# Fitting a minibinder to an endolysin surface

This endolysin site poses a mixed chemical problem. A binder has to cover exposed tyrosine, proline, methionine and leucine side chains while accommodating the acidic groups and polar backbone among them.

Target sequence: MKLSTRGKNLIKSHEGLVLAVYPDPATGGAPYTAGYGHAGSDVKPGMKVTQAMADAWFDKDVAKFESGVSSLITSPTTQGQFDAMVSLAYNIGLGNFGKSTLLKKHNSCCYTCAADQFRVWNRANGKVMNGLTKRRAAERQVYMS

Starting minibinder, 79 residues: MYDIEGFKVKIGRSGDYLIINARKEGTNDYDVLISPLDKDDVTVVFKIGKRNLVITKDDIEKKDLKAFKKIYDFAKKNQ

A model of the two together, with the target as the first chain:
């Protein structure tokens, strides 16, 4: 399966857009970041960043998560369910998604159970983050649509 | 490099954005404040694990929010 336009927009809206190069918060320097959170050696200080560059990076970066989520699902899956699960996996990583109770419930066709599991992914460094809570609620709505 | 509210602060530009890289003394973590030059608006980016997190002001401890506001105001005044 592939993301719909709605699924791409769900991710983009929560990753934010920066048409500039900024340093990695973990290092204070490299790897530099731009666009929809794209980081790597292809991003350099002083580089001009356009919307087209951000979109091309996003499409390339998201393809791994489309393939990874597709390989992990084993039950009948709607486009909204797929879009929401890719959005979650993009944020928490394929490793955490693959081990999630959400994926287990989805693959057992308990879709309401799976939908309720989005909210558990709302912490960073042990603290509940309002931005994550808001994102998880939006993803759950797309899952159930 | 500036010393503001217990943070080591670098202020720079990238395109039409003011880029503020702030590290609290005694820590290895950075906060990146990103503000359009033509707007009074700011985005705070944390790196948490392997992901960037754009956070709301409610996610910031009251003390750190006050510090970030002073850092932001200083950087805007000096752009």
């Amino acid at each position: 399966m592939k993301l719909s336009t709605r699924g791409k927009n769900l991710i983009k809206s929560h990753e934010g857009l920066v048409l500039a190069v900024y340093p990695d918060p973990a290092t204070g320097g490299a790897p530099y970041t731009a666009g929809y959170g794209h980081a790597g050696s292809d991003v350099k200080p002083g580089m001009k960043v356009t919307q087209a560059m951000a979109d091309a990076w996003f499409d390339k970066d998201v393809a791994k998560f489309e393939s990874g989520v597709s390989s992990l699902i084993t039950s009948p899956t709607t486009q909204g369910q797929f879009d929401a699960m890719v959005s979650l996996a993009y944020n928490i990583g394929l490793g955490n998604f693959g081990k999630s109770t959400l994926l287990k419930k989805h693959n057992s066709c308990c879709y309401t159970c799976a939908a309720d599991q989005f909210r558990v992914w709302n912490r960073a460094n042990g603290k509940v983050m309002n931005g994550l809570t808001k994102r998880r609620a939006a993803e759950r709505q797309v899952y159930m649509s | 490099m500036y010393d503001i509210e217990g943070f080591k602060v670098k202020i720079g530009r990238s395109g039409d954005y003011l880029i503020i890289n702030a590290r609290k003394e005694g820590t290895n973590d950075y906060d990146v404040l990103i503000s359009p030059l033509d707007k009074d608006d700011v985005t705070v980016v944390f790196k948490i694990g392997k992901r960037n997190l754009v956070i709301t002001k409610d996610d910031i401890e009251k003390k750190d929010l006050k510090a970030f506001k002073k850092i932001y105001d200083f950087a805007k005044k000096n752009q």

The binder's strands initially lie against the target loop containing Y22, P23, D24 and P25, while binder L53 reaches another hydrophobic patch at target M129 and L132. All structures and binding effects here are computed, with nothing measured experimentally. Each candidate is made from, and compared with, the reference, meaning the best design so far.

## Y17I/R51M

Predicted affinity falls with Y17I/R51M. Binder Y17 originally rests against target L19 and A20, while binder R51 grazes target N91. The candidate cannot be placed reliably on the target. Losing either the aromatic ring or the positive charge could be responsible.

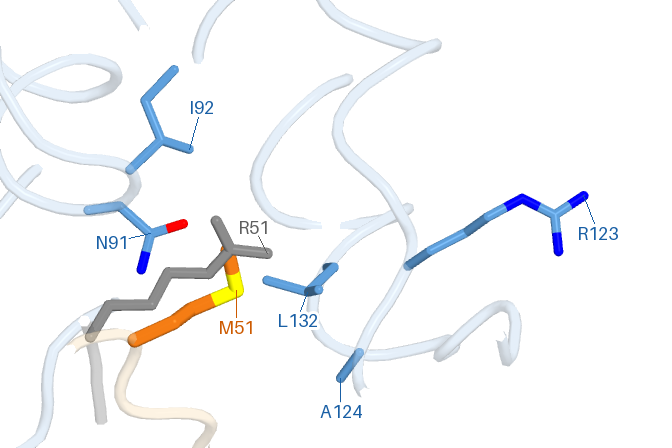
R51M near target N91, I92 and L132, with the old side chain gray, the new one orange and target residues blue. Only one of the repeated predictions is pictured each time, with dashes for its possible hydrogen bonds; the description keeps to bonds found in a majority of the models.

## I34V/N52L

I34V/N52L leaves predicted affinity about the same. The smaller valine still reaches target V18 and Y22, and leucine makes firmer contact than asparagine with target P25 and T33. Losses elsewhere, including binder I55 against target M129, may offset that packing.

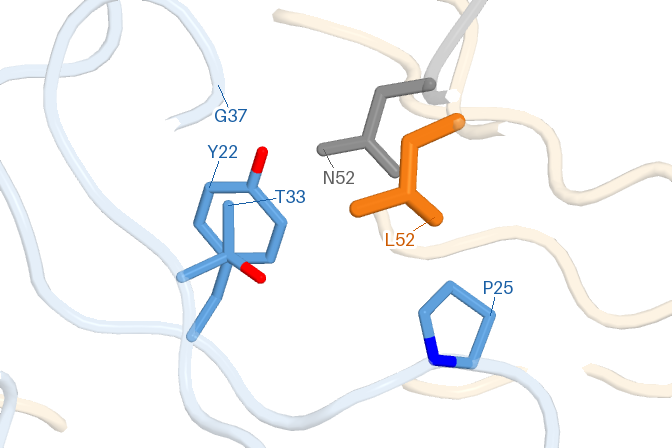
N52L beside target Y22, P25, T33 and G37.

## Y30P

The modelled interface deteriorates with Y30P. In strand 4, binder Y30 forms a backbone hydrogen bond with target P25 and lies against P25, T27 and G28. Proline lacks an amide hydrogen and suits strands poorly, so it may disrupt this arrangement, although no dependable binding geometry emerges to confirm that.

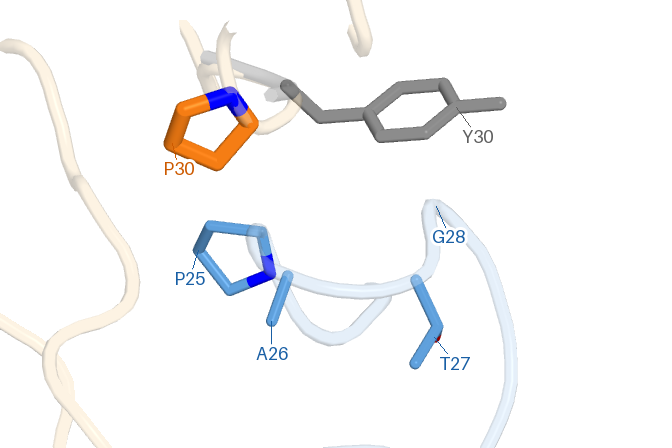
Y30P laid onto the earlier design's pose, near target P25, A26, T27 and G28.

## K47R/N52R

Predicted affinity holds steady with K47R/N52R. Binder R47 keeps the salt bridge to target D24 but gives up lysine's packing against P25. Binder R52 adds a salt bridge to target E15 and a hydrogen bond to Y22. The cost of stripping water from these groups may cancel their benefit.

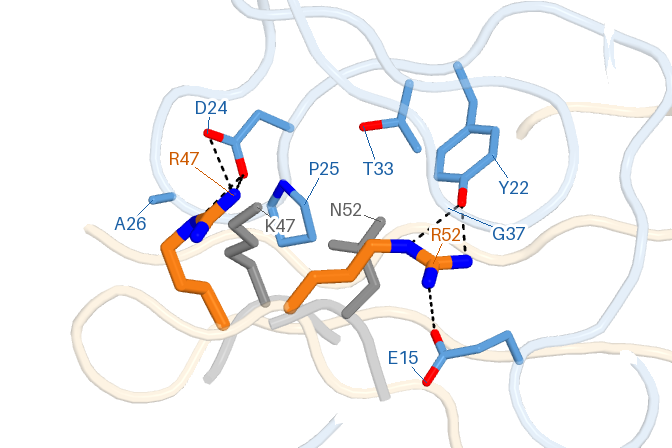
K47R and N52R with target E15, Y22, D24 and P25.

## S14T/R51Q

S14T/R51Q gives lower predicted affinity. Binder S14, in strand 2, hydrogen-bonds to the backbone of target V21, and threonine's extra methyl might interfere. Glutamine meanwhile removes the charge near target N91. The candidate's placement is too uncertain to support either explanation.

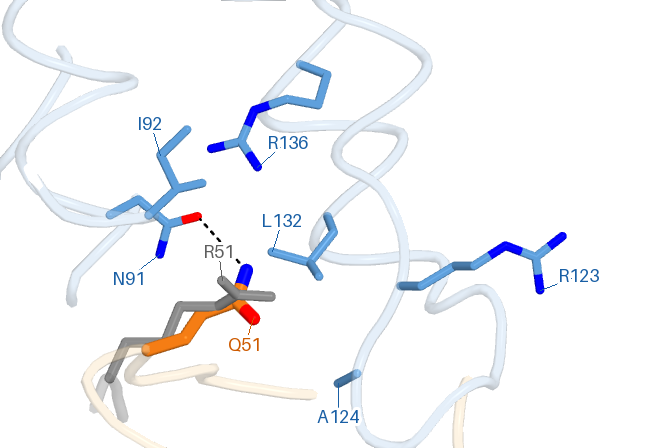
R51Q near target N91, I92, R123 and R136.

## L53I/V54S

With L53I/V54S, predicted affinity is essentially unchanged. In strand 6, isoleucine retains target L132 but loses M129, while serine, like valine, only brushes target E15. A new hydrogen bond from binder N52 to target T33 may compensate.

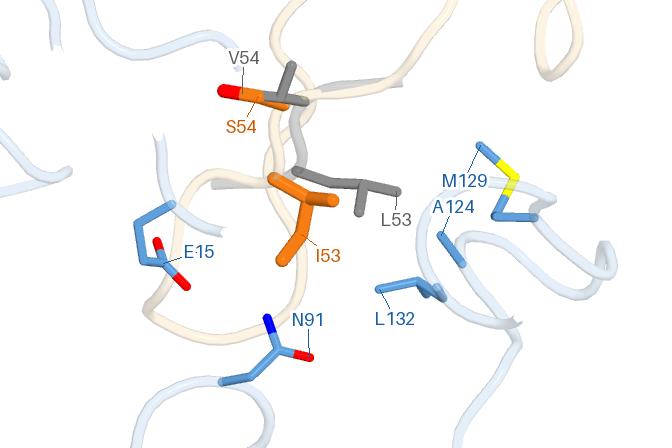
L53I and V54S near target E15, M129 and L132.

## D29E/Y30H

D29E/Y30H makes little difference to predicted affinity. Histidine preserves tyrosine's backbone hydrogen bond to target P25 and its packing along that loop, suggesting that another ring can serve here. Either acid at binder position 29 merely skims P25. The starting design remains the reference.

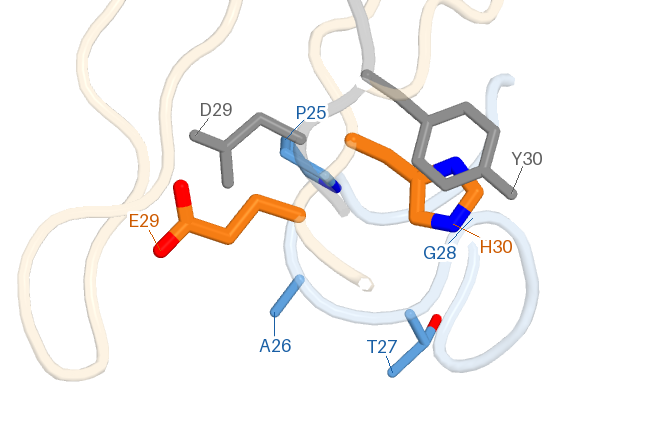
D29E and Y30H alongside target P25, A26, T27 and G28.

## I34V/L53M

Predicted affinity rises with I34V/L53M, which becomes the reference. Binder V34 keeps target V18 but loses Y22. Binder M53 keeps target L132 and trades M129 for E15. Elsewhere, binder I48 reaches target L132, and binder R51 hydrogen-bonds to the backbone of target Y36 and G37.

Flexible, unbranched methionine may let the neighbouring side chains settle better. I34V also appears in a neutral pair above, which hints at L53M without isolating it.

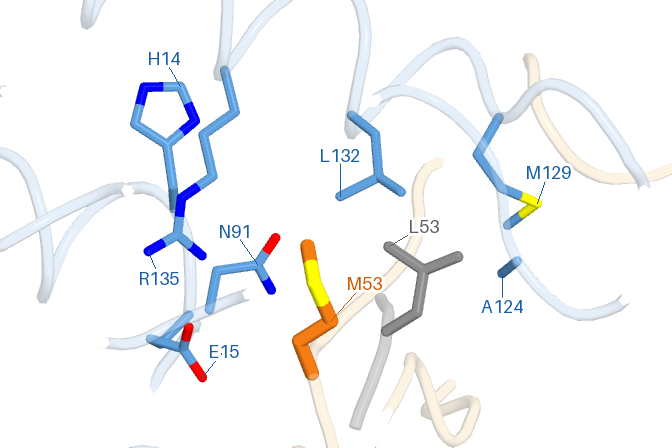
L53M among target E15, N91, M129 and L132.

## D31Y/I48V

The modelled interface improves greatly with D31Y/I48V, and both mutations carry forward. Binder D31 has no persistent target contact, and tyrosine only grazes target P25. In strand 5, V48 keeps target A124 but releases L132. Binder V34 gains target Y22 and binder F46 gains target M129, although binder Y30 loses its backbone hydrogen bond.

These contacts do not readily explain so large a gain. Tyrosine favors strands more than aspartate does, and a smaller residue at 48 may ease the fit, but their effects cannot be separated.

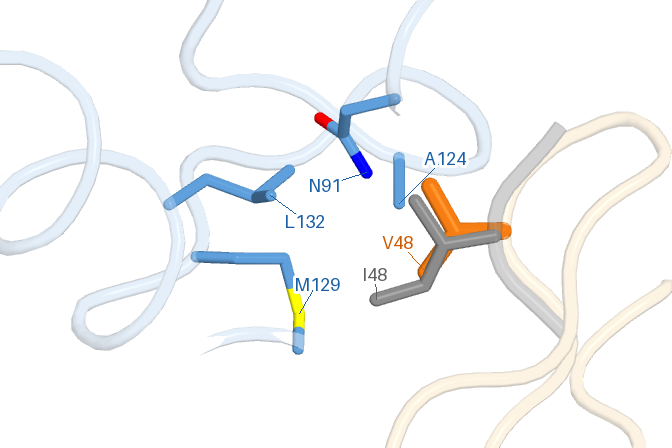
I48V near target N91, A124, M129 and L132.

## V34I

Restoring isoleucine through V34I leaves predicted affinity about level. Binder I34 touches target Y22, whereas valine touches both Y22 and V18. This position appears to accept either branched hydrophobic residue, and the reference keeps valine.

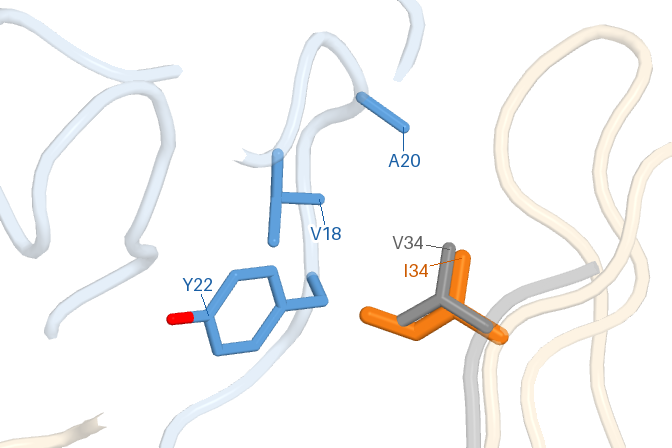
V34I beside target V18, A20 and Y22.

## V34A/K47R

Predicted affinity is lower for V34A/K47R. Alanine retains target V18 but no longer reaches Y22. Arginine preserves the salt bridge to target D24 while losing P25 packing, and binder D29 loses its salt bridge to target K127. Since K47R is tolerated in an earlier pair, an undersized alanine is a plausible cause, though an unproven one.

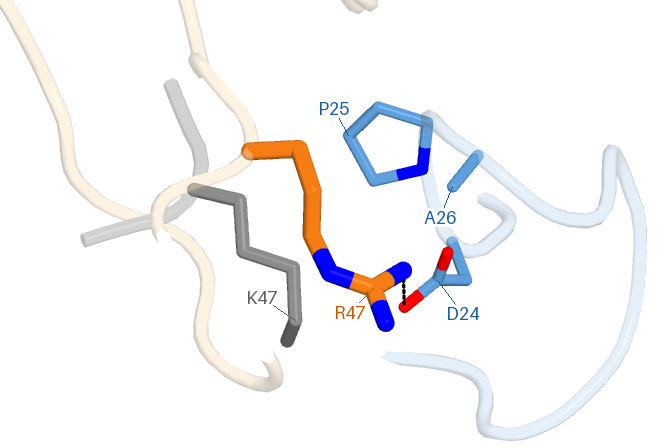
K47R next to target D24, P25 and A26.

## R51L

R51L alone makes the modelled interface deteriorate. In the current reference, binder R51 forms a salt bridge with target E15 and both hydrogen-bonds to and rests against Y90. Leucine offers only packing against target N91. This region probably favors a long side chain able to make polar interactions.

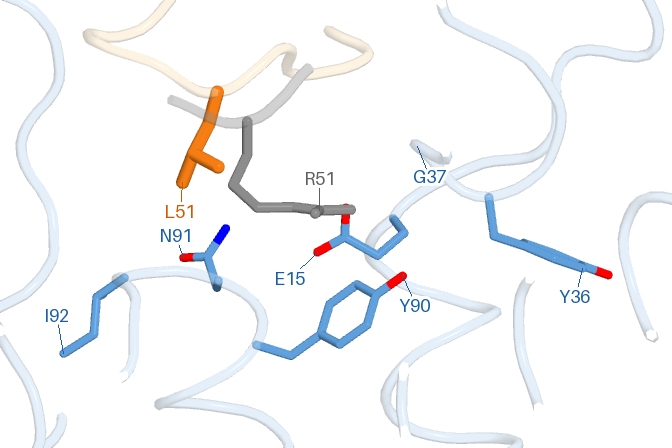
R51L among target E15, Y90 and N91.

## F46L

Predicted affinity is higher with F46L, which joins the reference. Binder F46, in strand 5, lies against target M129, whereas leucine only lightly touches M129 and N125. The gain belongs to this mutation, but reduced contact does not explain it. Perhaps removing the bulky ring helps the surrounding residues fit.

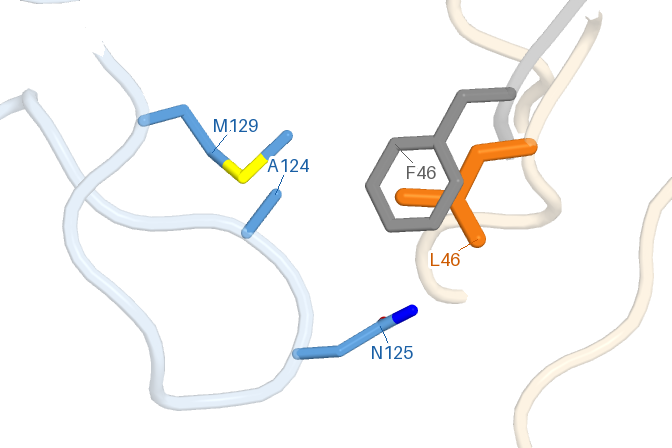
F46L near target A124, N125 and M129.

## Y30R/L46D

With Y30R/L46D, predicted affinity falls. Arginine retains contact with target P25 and A26 and adds a hydrogen bond to the A26 backbone. Aspartate leaves target N125 and M129 and just brushes P25. Binder K47 also loses packing against target D24 and P25. An unpaired carboxylate at position 46 could outweigh the added hydrogen bonding.

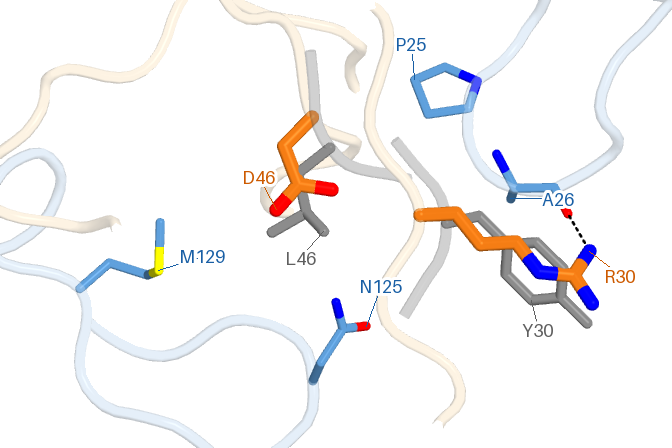
Y30R and L46D with target P25, A26, N125 and M129.

## S14K/R51M

The modelled interface deteriorates with S14K/R51M. Lysine loses serine's hydrogen bond to the backbone of target V21 and only grazes P45. Binder R51, which in this reference hydrogen-bonds to the backbone of target N91, becomes a methionine with faint contact to Y90 and N91. Either lost bond could matter.

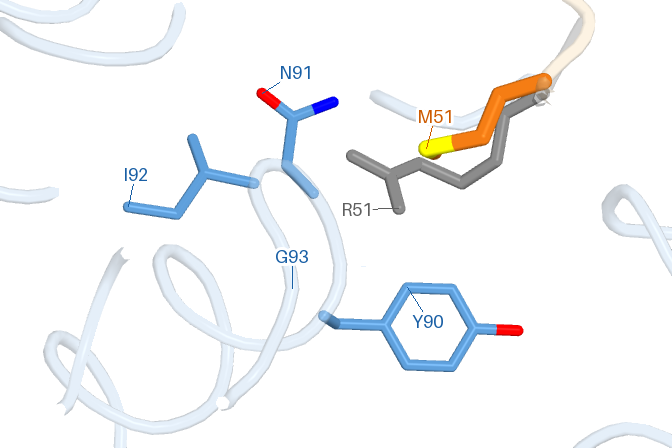
R51M beside target Y90, N91, I92 and G93.

## V32Y/N52F

Predicted affinity falls sharply with V32Y/N52F. Tyrosine keeps valine's contacts with target Y22, P23 and P25 and even adds a hydrogen bond to the P23 backbone. Phenylalanine packs against target Y22, P25 and T33 but sacrifices asparagine's hydrogen bond to T33.

Binder Y17, I19 and Y30 each lose an interaction with the same target loop. This suggests that the large rings crowd it, gaining local contact at their neighbours' expense.

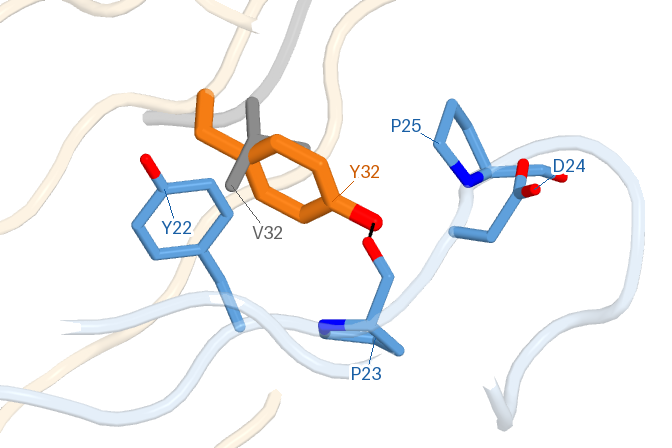
V32Y against target Y22, P23, D24 and P25.

## V45K/M53F

V45K/M53F has lower predicted affinity. Lysine replaces valine's packing against target Y22 with a hydrogen bond. Phenylalanine loses methionine's contacts with target M129 and L132 and scarcely reaches N91. Both hydrophobic patches are disturbed, so either mutation may contribute.

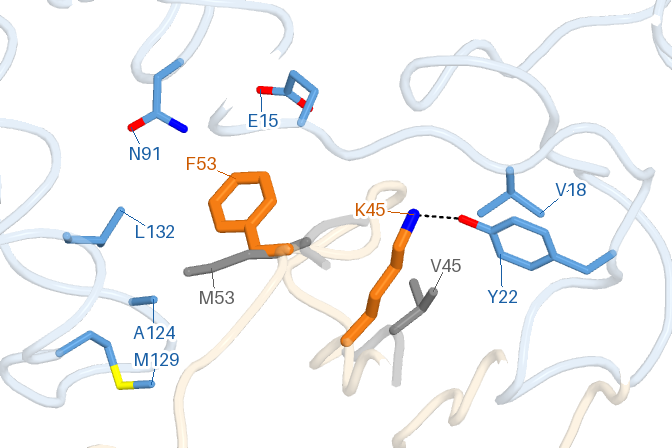
V45K and M53F with target Y22, N91, M129 and L132.

## I19T/V45S

The modelled interface deteriorates severely with I19T/V45S. Binder I19 and V45 cover target P23 and Y22, respectively, while their smaller, polar replacements make only glancing contact. Binder R51 also loses its hydrogen bond to target N91. Reduced nonpolar coverage of the two rings is a likely explanation.

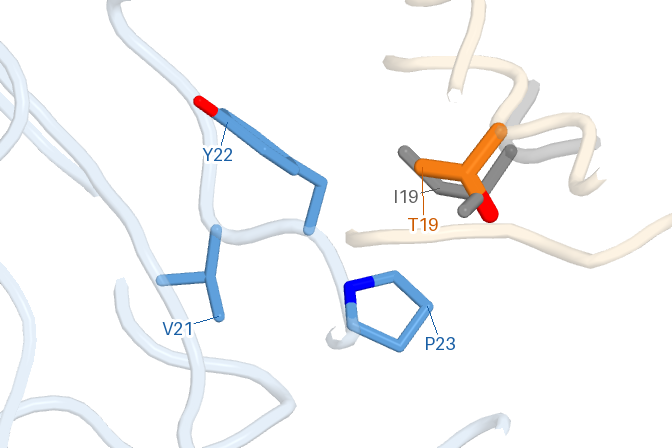
I19T near target V21, Y22 and P23.

## What this target wants from a binder

The best design overall carries D31Y/I34V/F46L/I48V/L53M. Its predicted affinity is far higher than the starting design's, and its interface is modelled with confidence.

Final sequence: MYDIEGFKVKIGRSGDYLIINARKEGTNDYYVLVSPLDKDDVTVVLKVGKRNMVITKDDIEKKDLKAFKKIYDFAKKNQ

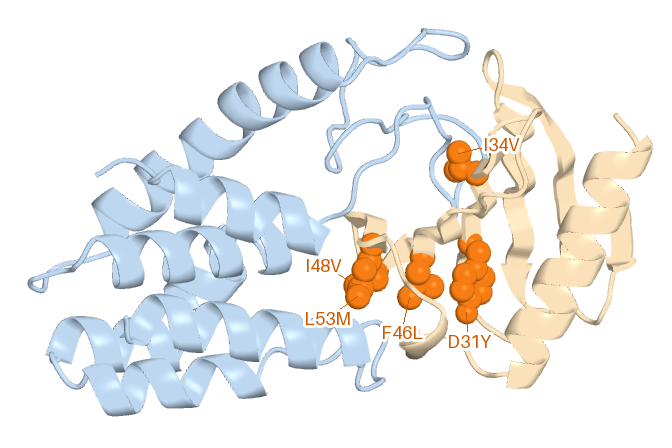
The final complex, with the target pale blue, the binder pale orange and side chains that differ from the start as orange spheres.

The predictions favor compact hydrophobic side chains at binder positions 19, 32, 34 and 45, covering target V18, Y22, P23 and P25. Position 34 accepts valine or isoleucine. At the other patch, they favor binder M53 against target M129 and L132, V48 against target A124, and leucine over phenylalanine at 46. The support for binder Y31, V48 and M53 comes only from paired mutations.

Around this packing, the favored design retains polar links from binder S14 to target V21, K47 to target D24, R51 to target N91 and N52 to target T33. Of these binder residues, R51 has the most direct support. Binder Y17 and Y30 add ring contacts along the target loop, while binder D58 and D59 engage target N130.

The predictions argue against proline at binder position 30 and leucine at 51. With the caution due to paired mutations, they also discourage small polar residues at 19 and 45, bulky aromatics at 32, 52 and 53, alanine at 34, and charge at 45 or 46.